# Changing a minibinder against killer suppression protein HigA

Target, HigA: MELSFANAAIEKLCSNEREMKRRYGNDGARKLKTRLSELDAADRVGDLAAGNPHQLTGDLAGQYSLRLNGGNRLILAPVPPVPRAEDGSIAWAMVEHVMIMEIGDYHD

Starting binder, 74 residues: MSKKVLKEMEEIEKKVKDDKEANKLFKEVEKALKKLENEEDKEILKRMAIANFKGFLKGEKLKLKELVKIILKQ

Modelled complex:
């Protein structure tokens, strides 16, 4: 699917394996690379299976989480206009463009 | 509607007012928000803008092309 990055720091981290290893170690870098490869290969967010993919609630409603190493998460947001069901919920099976909002330690 | 997101947008507006390029981009974000009909989509776009401008406020160069692409889809 199409990926966007919320800022330059996130884009650099996602394109630079040395930076990934520095921030998260060898295991964390491997997991982040795997998640990025899975995102690039999937047509839609609903096709994601690995990393306990799920939507967030509360203050982060409308965002989506993928597990990395330990407490680290990859946080996504669907790029508007967002596909929605009749009940107003996000139709994740139809989401084809996401922004990587945050990468780091996150406790649900 | 998240009161925290609204407050962060207001703080960013104040902090970027003296930077010509950042202020222009902030105004384009506001125009894009007005085009959106869904309030949750507005919330999502606000969070995207906040994440972008927080990098700028920490001294990082603003990634204008990425946010501009998103605004133009609106």
């Amino acid at each position: 699917m199409e990926l966007s990055f919320a800022n330059a720091a996130i884009e650099k981290l996602c394109s630079n394996e040395r930076e990934m290893k520095r921030r998260y170690g060898n295991d964390g870098a491997r997991k982040l690379k795997t998640r990025l490869s899975e995102l690039d290969a999937a047509d839609r967010v609903g096709d994601l299976a690995a990393g306990n993919p799920h939507q967030l609630t509360g203050d982060l409603a409308g965002q989506y989480s993928l597990r990395l190493n330990g407490g680290n998460r990859l946080i996504l947001a669907p790029v508007p206009p967002v596909p929605r069901a009749e009940d107003g919920s996000i139709a994740w099976a139809m989401v084809e463009h996401v922004m990587i909002m945050e990468i780091g330690d996150y406790h649900d | 509607m998240s009161k925290k997101v609204l407050k962060e947008m207001e703080e960013i507006e104040k902090k970027v007012k003296d930077d010509k390029e950042a202020n222009k981009l902030f105004k384009e974000v506001e125009k894009a928000l007005k085009k959106l009909e869904n309030e949750e989509d507005k919330e999502i776009l606000k969070r995207m803008a906040i994440a972008n401008f927080k990098g700028f406020l920490k001294g990082e160069k603003l990634k204008l092309k990425e946010l501009v692409k998103i605004i133009l889809k609106q």

The site on HigA centres on a nonpolar patch running from Ala77 to Val82, beside Met99 and Met101. Target Arg84 and Asp59 offer polar contacts, and Phe5 to Lys12 form a flank of mixed character. The binder meets this surface with helices 3 and 4 and nearby loops. All structures and binding outcomes here are computer predictions, not measurements.

## Step 1: Met48 to Phe, Glu66 to Thr

Binder Met48, in helix 3, rests against target Ala77, Val79, Pro80, Met99 and Met101. Binder Glu66, in helix 4, hydrogen-bonds to target Ser4. The predicted effect is strongly negative, and no reliable complex emerges. A rigid ring may fit the patch less well than flexible methionine, though either change could be responsible.

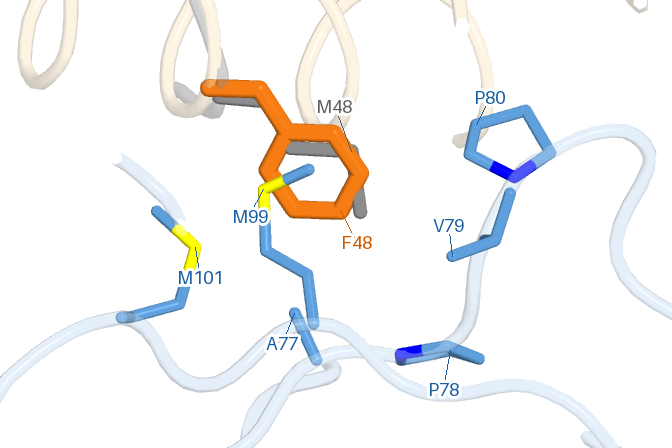
Met48 to Phe near target Val79, Pro80 and Met99, with the old side chain gray, the new one orange and target residues blue. In every panel, a dashed line is a polar contact in that particular model; only those that persist from model to model count as bonds in the text.

## Step 2: Glu66 to Tyr, Gln74 to Tyr

Binder Glu66 hydrogen-bonds to target Ser4, and the binder's terminal Gln74 to the backbone of target Pro80. Replacing both has a large negative predicted effect. The binder's placement becomes uncertain, perhaps because bulky rings cannot reproduce those bonds.

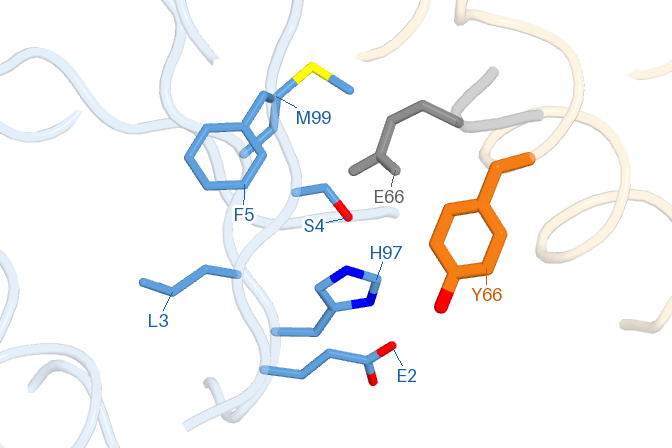
Glu66 to Tyr near target Ser4 and His97.

## Step 3: Asp41 to Pro, Lys63 to Arg, Ile70 to Leu

Binder Asp41 and Lys63 form salt bridges with target Arg84 and Glu11 respectively, while binder Ile70 touches target Val79. The prediction is sharply negative, with no dependable pose. Proline cannot keep a salt bridge and may distort helix 3.

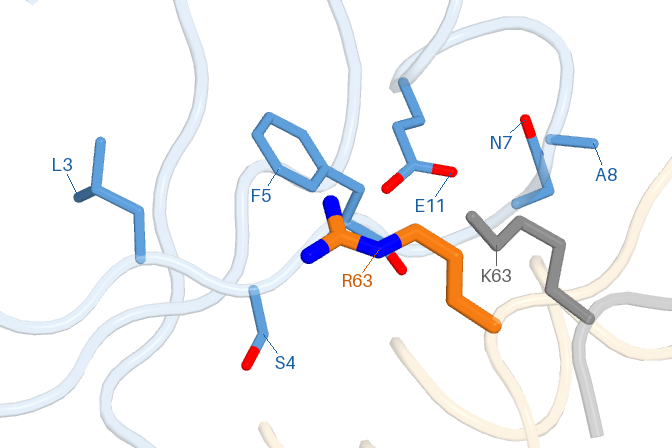
Lys63 to Arg near target Asn7 and Glu11.

## Step 4: Glu8 to Gln, Gly55 to Ala, Lys63 to Leu

Binder Glu8 and Gly55 make no lasting target contact; its loop residue Lys63 meets target Asn7, Ala8 and Glu11. The predicted effect is positive, and this becomes the working design.

Binder Leu63 lies against the same residues without a salt bridge, and binder Ala55 reaches target Asn7. Binder Leu67 and Ile71 gain contact with target Val79 and Pro80 respectively. Added nonpolar packing may outweigh the lost charge pair, but no change is isolated.

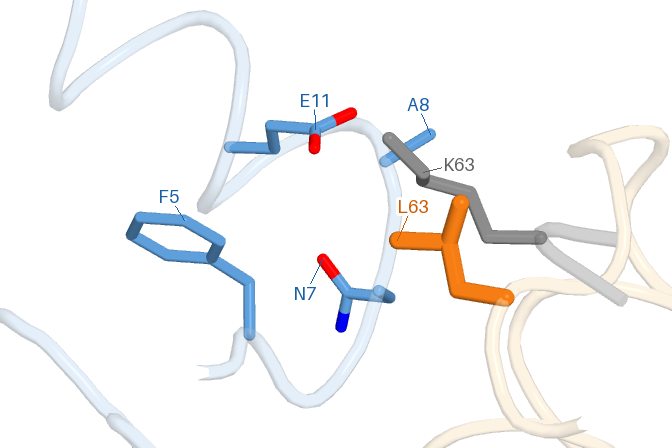
Lys63 to Leu near target Asn7, Ala8 and Glu11.

## Step 5: Glu40 to Gln, Ile70 to Ser

Binder Glu40, in helix 3, forms a salt bridge with target Arg84, while binder Ile70 now only grazes target His97. The pair has a positive predicted effect and is carried forward. Binder Gln40 and Asn38 both hydrogen-bond to target Arg84, and binder Ser70 has no steady partner. These neutral bonds may suit an arginine already paired with binder Asp41.

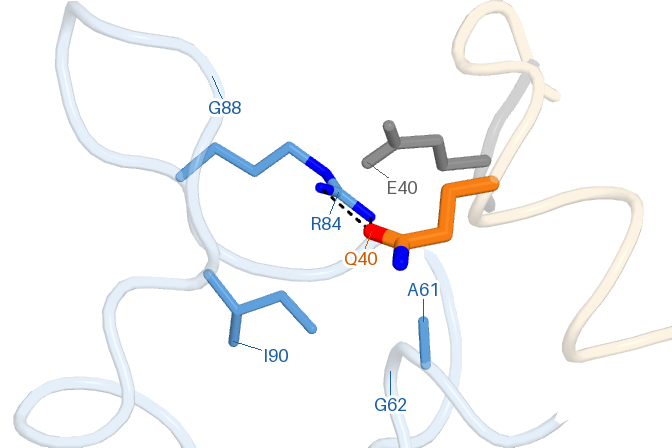
Glu40 to Gln near target Arg84 and Ile90.

## Step 6: Leu67 to Phe, Gln74 to Leu

Binder Leu67, in helix 4, touches target Val79, and binder Gln74 now leans on target Pro81. Against the working design, the predicted effect is strongly negative. No convincing pose remains; phenylalanine may be too bulky here.

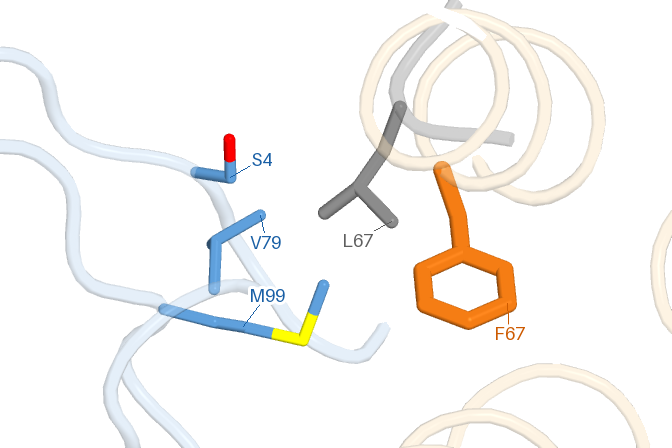
Leu67 to Phe near target Val79 and Met99.

## Step 7: Asn38 to Lys, Ala51 to Gly, Leu67 to Lys

Binder Asn38 bonds to target Arg84, binder Ala51 skims target Ala6 and Asn7, and binder Leu67 covers target Val79. A large negative effect is predicted, leaving the complex unresolved. The lysines plausibly repel the arginine and bury charge on the nonpolar patch.

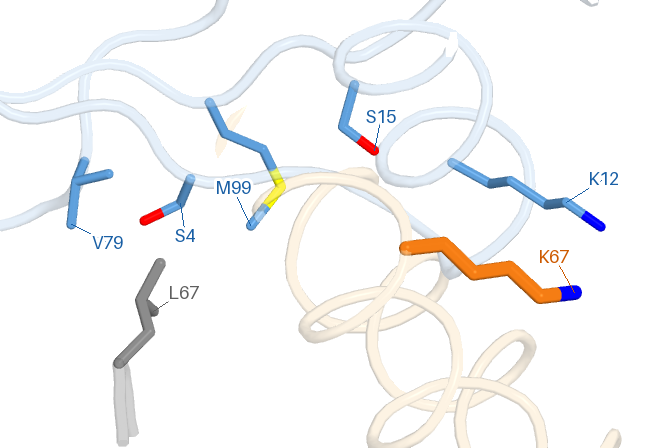
Leu67 to Lys, with target Val79 and Met99.

## Step 8: Leu36 to Met, Ile44 to Leu, Gln74 to Asn

All three binder residues touch target prolines: Leu36 meets Pro80 and Pro81, Ile44 meets Pro78 and Pro80, and Gln74 meets Pro81. The predicted effect is negative. Binder Met36 keeps only target Pro80, binder Leu44 keeps only target Pro78, and binder Asn74 and Ile71 lose their contacts. Thinner coverage of the proline rings is the likely cost.

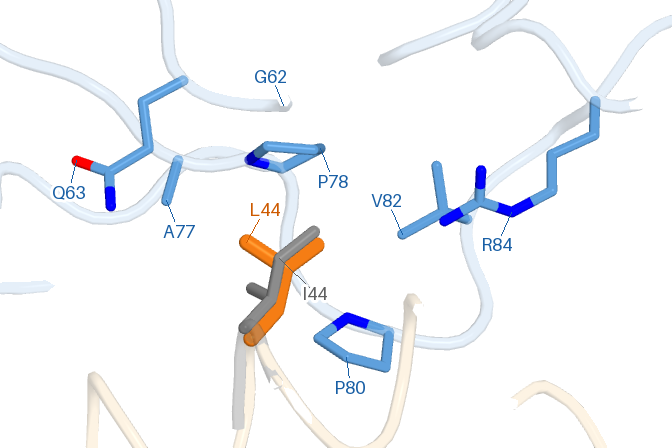
Ile44 to Leu near target Pro78 and Pro80.

## Step 9: Asp41 to Gly, Leu64 to Lys

Binder Asp41 holds target Arg84 and the Val82 backbone, while binder Leu64 brushes target Met99. The prediction is heavily negative and gives no trustworthy pose. Glycine removes both polar anchors, and lysine may sit poorly beside methionine.

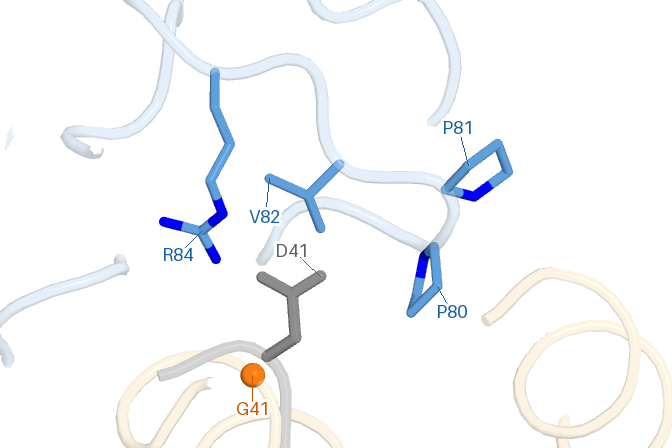
Asp41 to Gly near target Val82 and Arg84.

## Step 10: Asp41 to Glu, Arg47 to Lys

Binder Asp41 contacts target Pro80, Val82 and Arg84; binder Arg47 bonds to the backbone of target Asp59. Although both charges are preserved, the predicted effect is strongly negative.

Binder Lys47 keeps its bond. Binder Glu41 retains the salt bridge but loses target Pro80 and the Val82 backbone bond, and binder Leu36 leaves the prolines. This suggests that aspartate's short reach matters.

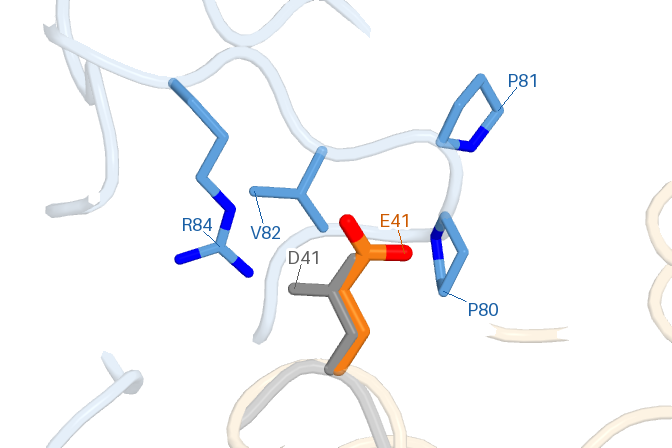
Asp41 to Glu near target Pro80, Val82 and Arg84.

## Step 11: Met48 to Gln, Glu60 to Gln

Binder Met48 fills the central patch, and the binder's loop residue Glu60 bonds to the backbone of target Ala8 and Ala9. The effect is predicted to be very negative, without a settled pose. A polar amide probably suits the patch poorly, and the lost charge may also count.

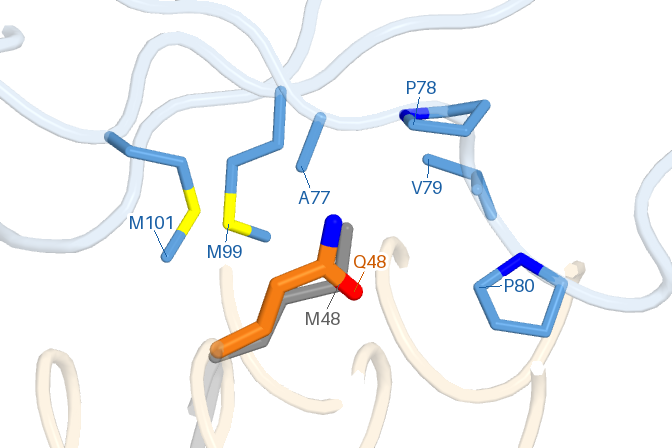
Met48 to Gln near target Ala77, Met99 and Met101.

## Step 12: Gln40 to Phe, Glu60 to Met

Binder Gln40 hydrogen-bonds to target Arg84, and binder Glu60 to target Ala8 and Ala9. Together the changes have a large negative predicted effect. The binder cannot be placed reliably, possibly because neither new side chain can replace those bonds.

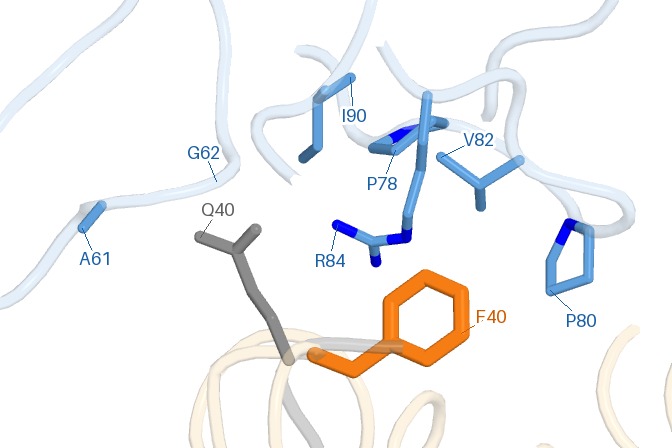
Gln40 to Phe near target Arg84 and Ile90.

## Step 13: Gln40 to Glu, Leu45 to Trp, Met48 to Leu

Along binder helix 3, Gln40 meets target Arg84, Leu45 grazes target Pro80 and Met48 occupies the patch. The prediction is steeply negative, with no clear binding geometry. Tryptophan may crowd the interface, or branched leucine may lack methionine's reach.

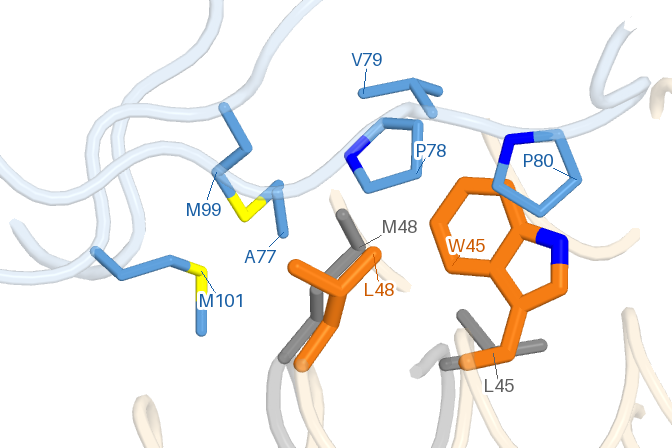
Met48 to Leu and Leu45 to Trp near target Val79, Pro80 and Met99.

## Step 14: Gln40 to Glu, Asn52 to Ser, Ala55 to Gly

Binder Gln40, Asn52 and Ala55 contact target Arg84, Ala6 and Asn7 respectively. The predicted effect is roughly neutral, so the working design stays. Binder Glu40 regains its salt bridge as Asn38 loses its hydrogen bond, Ser52 still bonds to the target backbone, and Gly55 makes only faint contact. These positions appear tolerant of such swaps, unless opposing effects cancel.

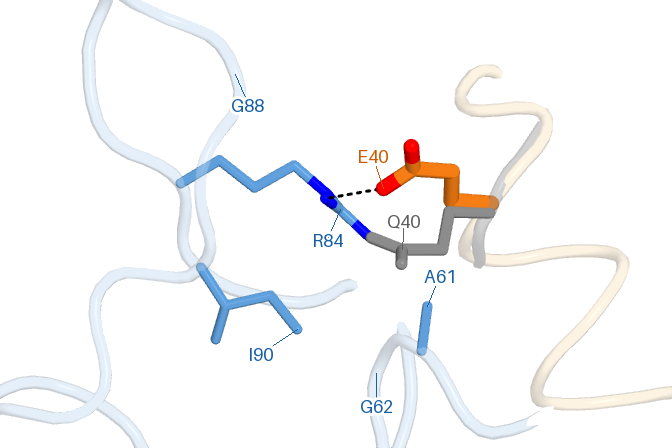
Gln40 to Glu near target Arg84.

## Step 15: Met48 to Trp, Ala51 to Tyr

Binder Met48 spans the patch, while binder Ala51 lightly touches target Ala6 and Asn7. A strongly negative effect is predicted. Binder Tyr51 gains packing there, but binder Trp48 misses target Ala77 and Met101, and binder Glu60 loses its bond to target Ala8. The large rings may prevent close seating.

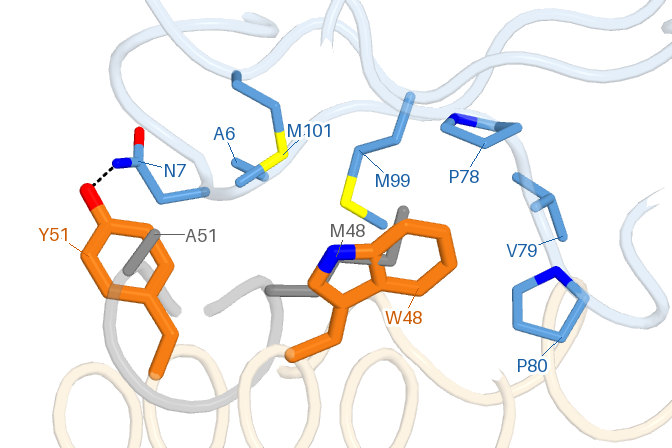
Met48 to Trp and Ala51 to Tyr near target Ala6, Asn7, Val79 and Met99.

## Step 16: Leu36 to Ile, Glu60 to Lys

Binder Leu36 covers target Pro80 and Pro81, and binder Glu60 bonds to target Ala8 and Ala9. The predicted effect comes out negative. Both new side chains largely disengage, and binder Asp41 loses its backbone bond. Isoleucine's branching may fit the prolines poorly, and lysine cannot accept hydrogen bonds as glutamate does.

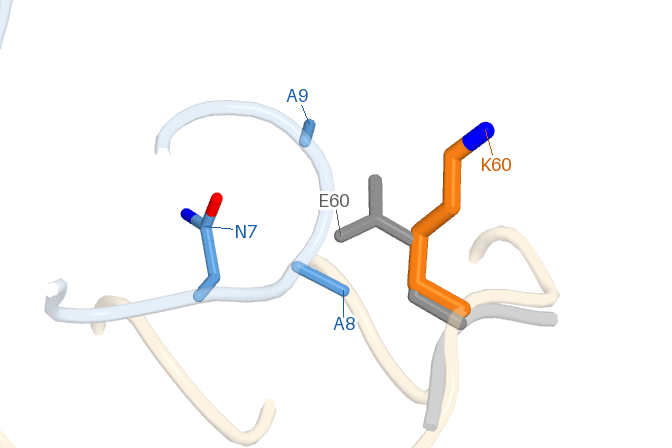
Glu60 to Lys near target Ala8 and Ala9.

## Step 17: Ala51 to Ser, Asn52 to Asp

Binder Ala51 scarcely reaches target Ala6 and Asn7, while binder Asn52 bonds to the target's Ala6 backbone. The predicted effect is positive, and both changes join the working design.

Binder Ser51 sits against target Ala6 and hydrogen-bonds to target Asn7. Binder Asp52 keeps only the backbone-to-backbone bond, and binder Glu60 trades its backbone bonds for a salt bridge with target Lys12. The small hydroxyl seems to suit this flank, though either change could supply the gain.

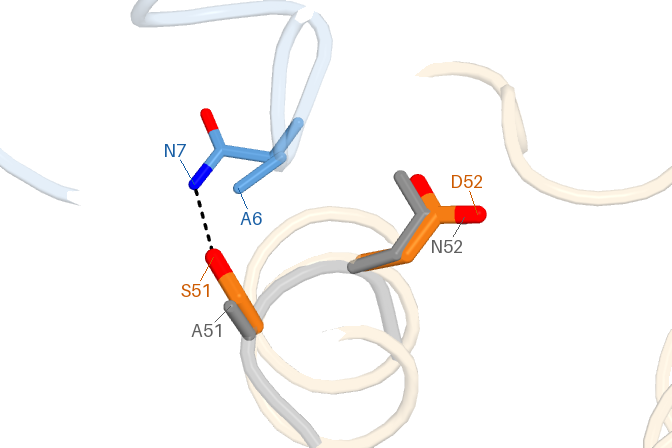
Ala51 to Ser and Asn52 to Asp near target Ala6 and Asn7.

## Step 18: Leu36 to Met, Leu63 to Phe, Leu67 to Trp

Binder Leu36 touches target Pro80 and Pro81; binder Leu63 touches target Phe5, Asn7, Ala8 and Glu11; and binder Leu67 touches target Val79. The predicted effect is large and negative. Binder Phe63 keeps its partners and Trp67 adds target Met99, but binder Met36 loses target Pro81. Binder Asp41 and Asp52 lose their bonds to the target backbone, suggesting that extra bulk displaces the binder.

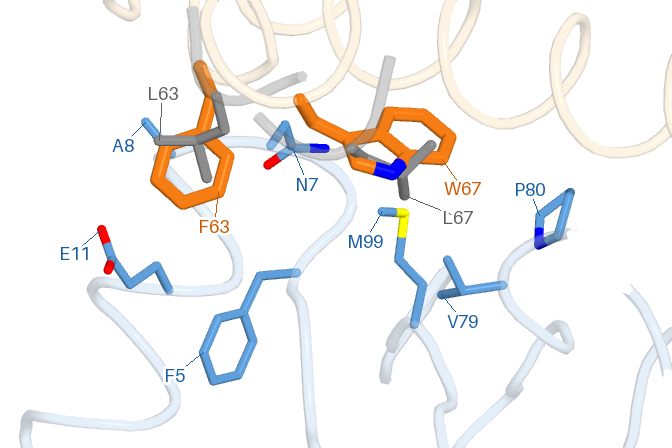
Leu63 to Phe and Leu67 to Trp near target Phe5, Val79 and Met99.

## What HigA wants from a binder

The best design carries the changes from steps 4, 5 and 17. Its modelled interface is confident, and its predicted binding is far better than the starting binder's.

Final binder: MSKKVLKQMEEIEKKVKDDKEANKLFKEVEKALKKLENEQDKEILKRMAISDFKAFLKGEKLLLKELVKSILKQ

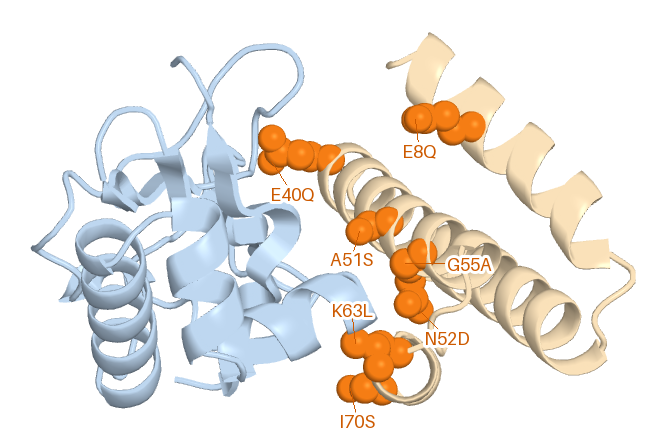
The final complex, with the target pale blue, the binder pale orange and changed side chains as orange spheres.

The predictions favor flexible methionine at binder position 48 on the central patch, with aliphatic side chains at 36, 44, 67 and 71 covering target Pro78 to Pro81. They favor aspartate at binder position 41, linking target Arg84 and the Val82 backbone, supported by polar residues at binder positions 38 and 40. Along the flank, they favor a small polar residue at binder position 51, alongside aspartate at 52, glutamate at 60 and leucine at 63.

They disfavor aromatic rings at binder positions 48 and 67, polar or charged groups on the nonpolar patch, and replacing binder Asp41, even with glutamate. Because changes always came in groups, each single-position preference remains an inference.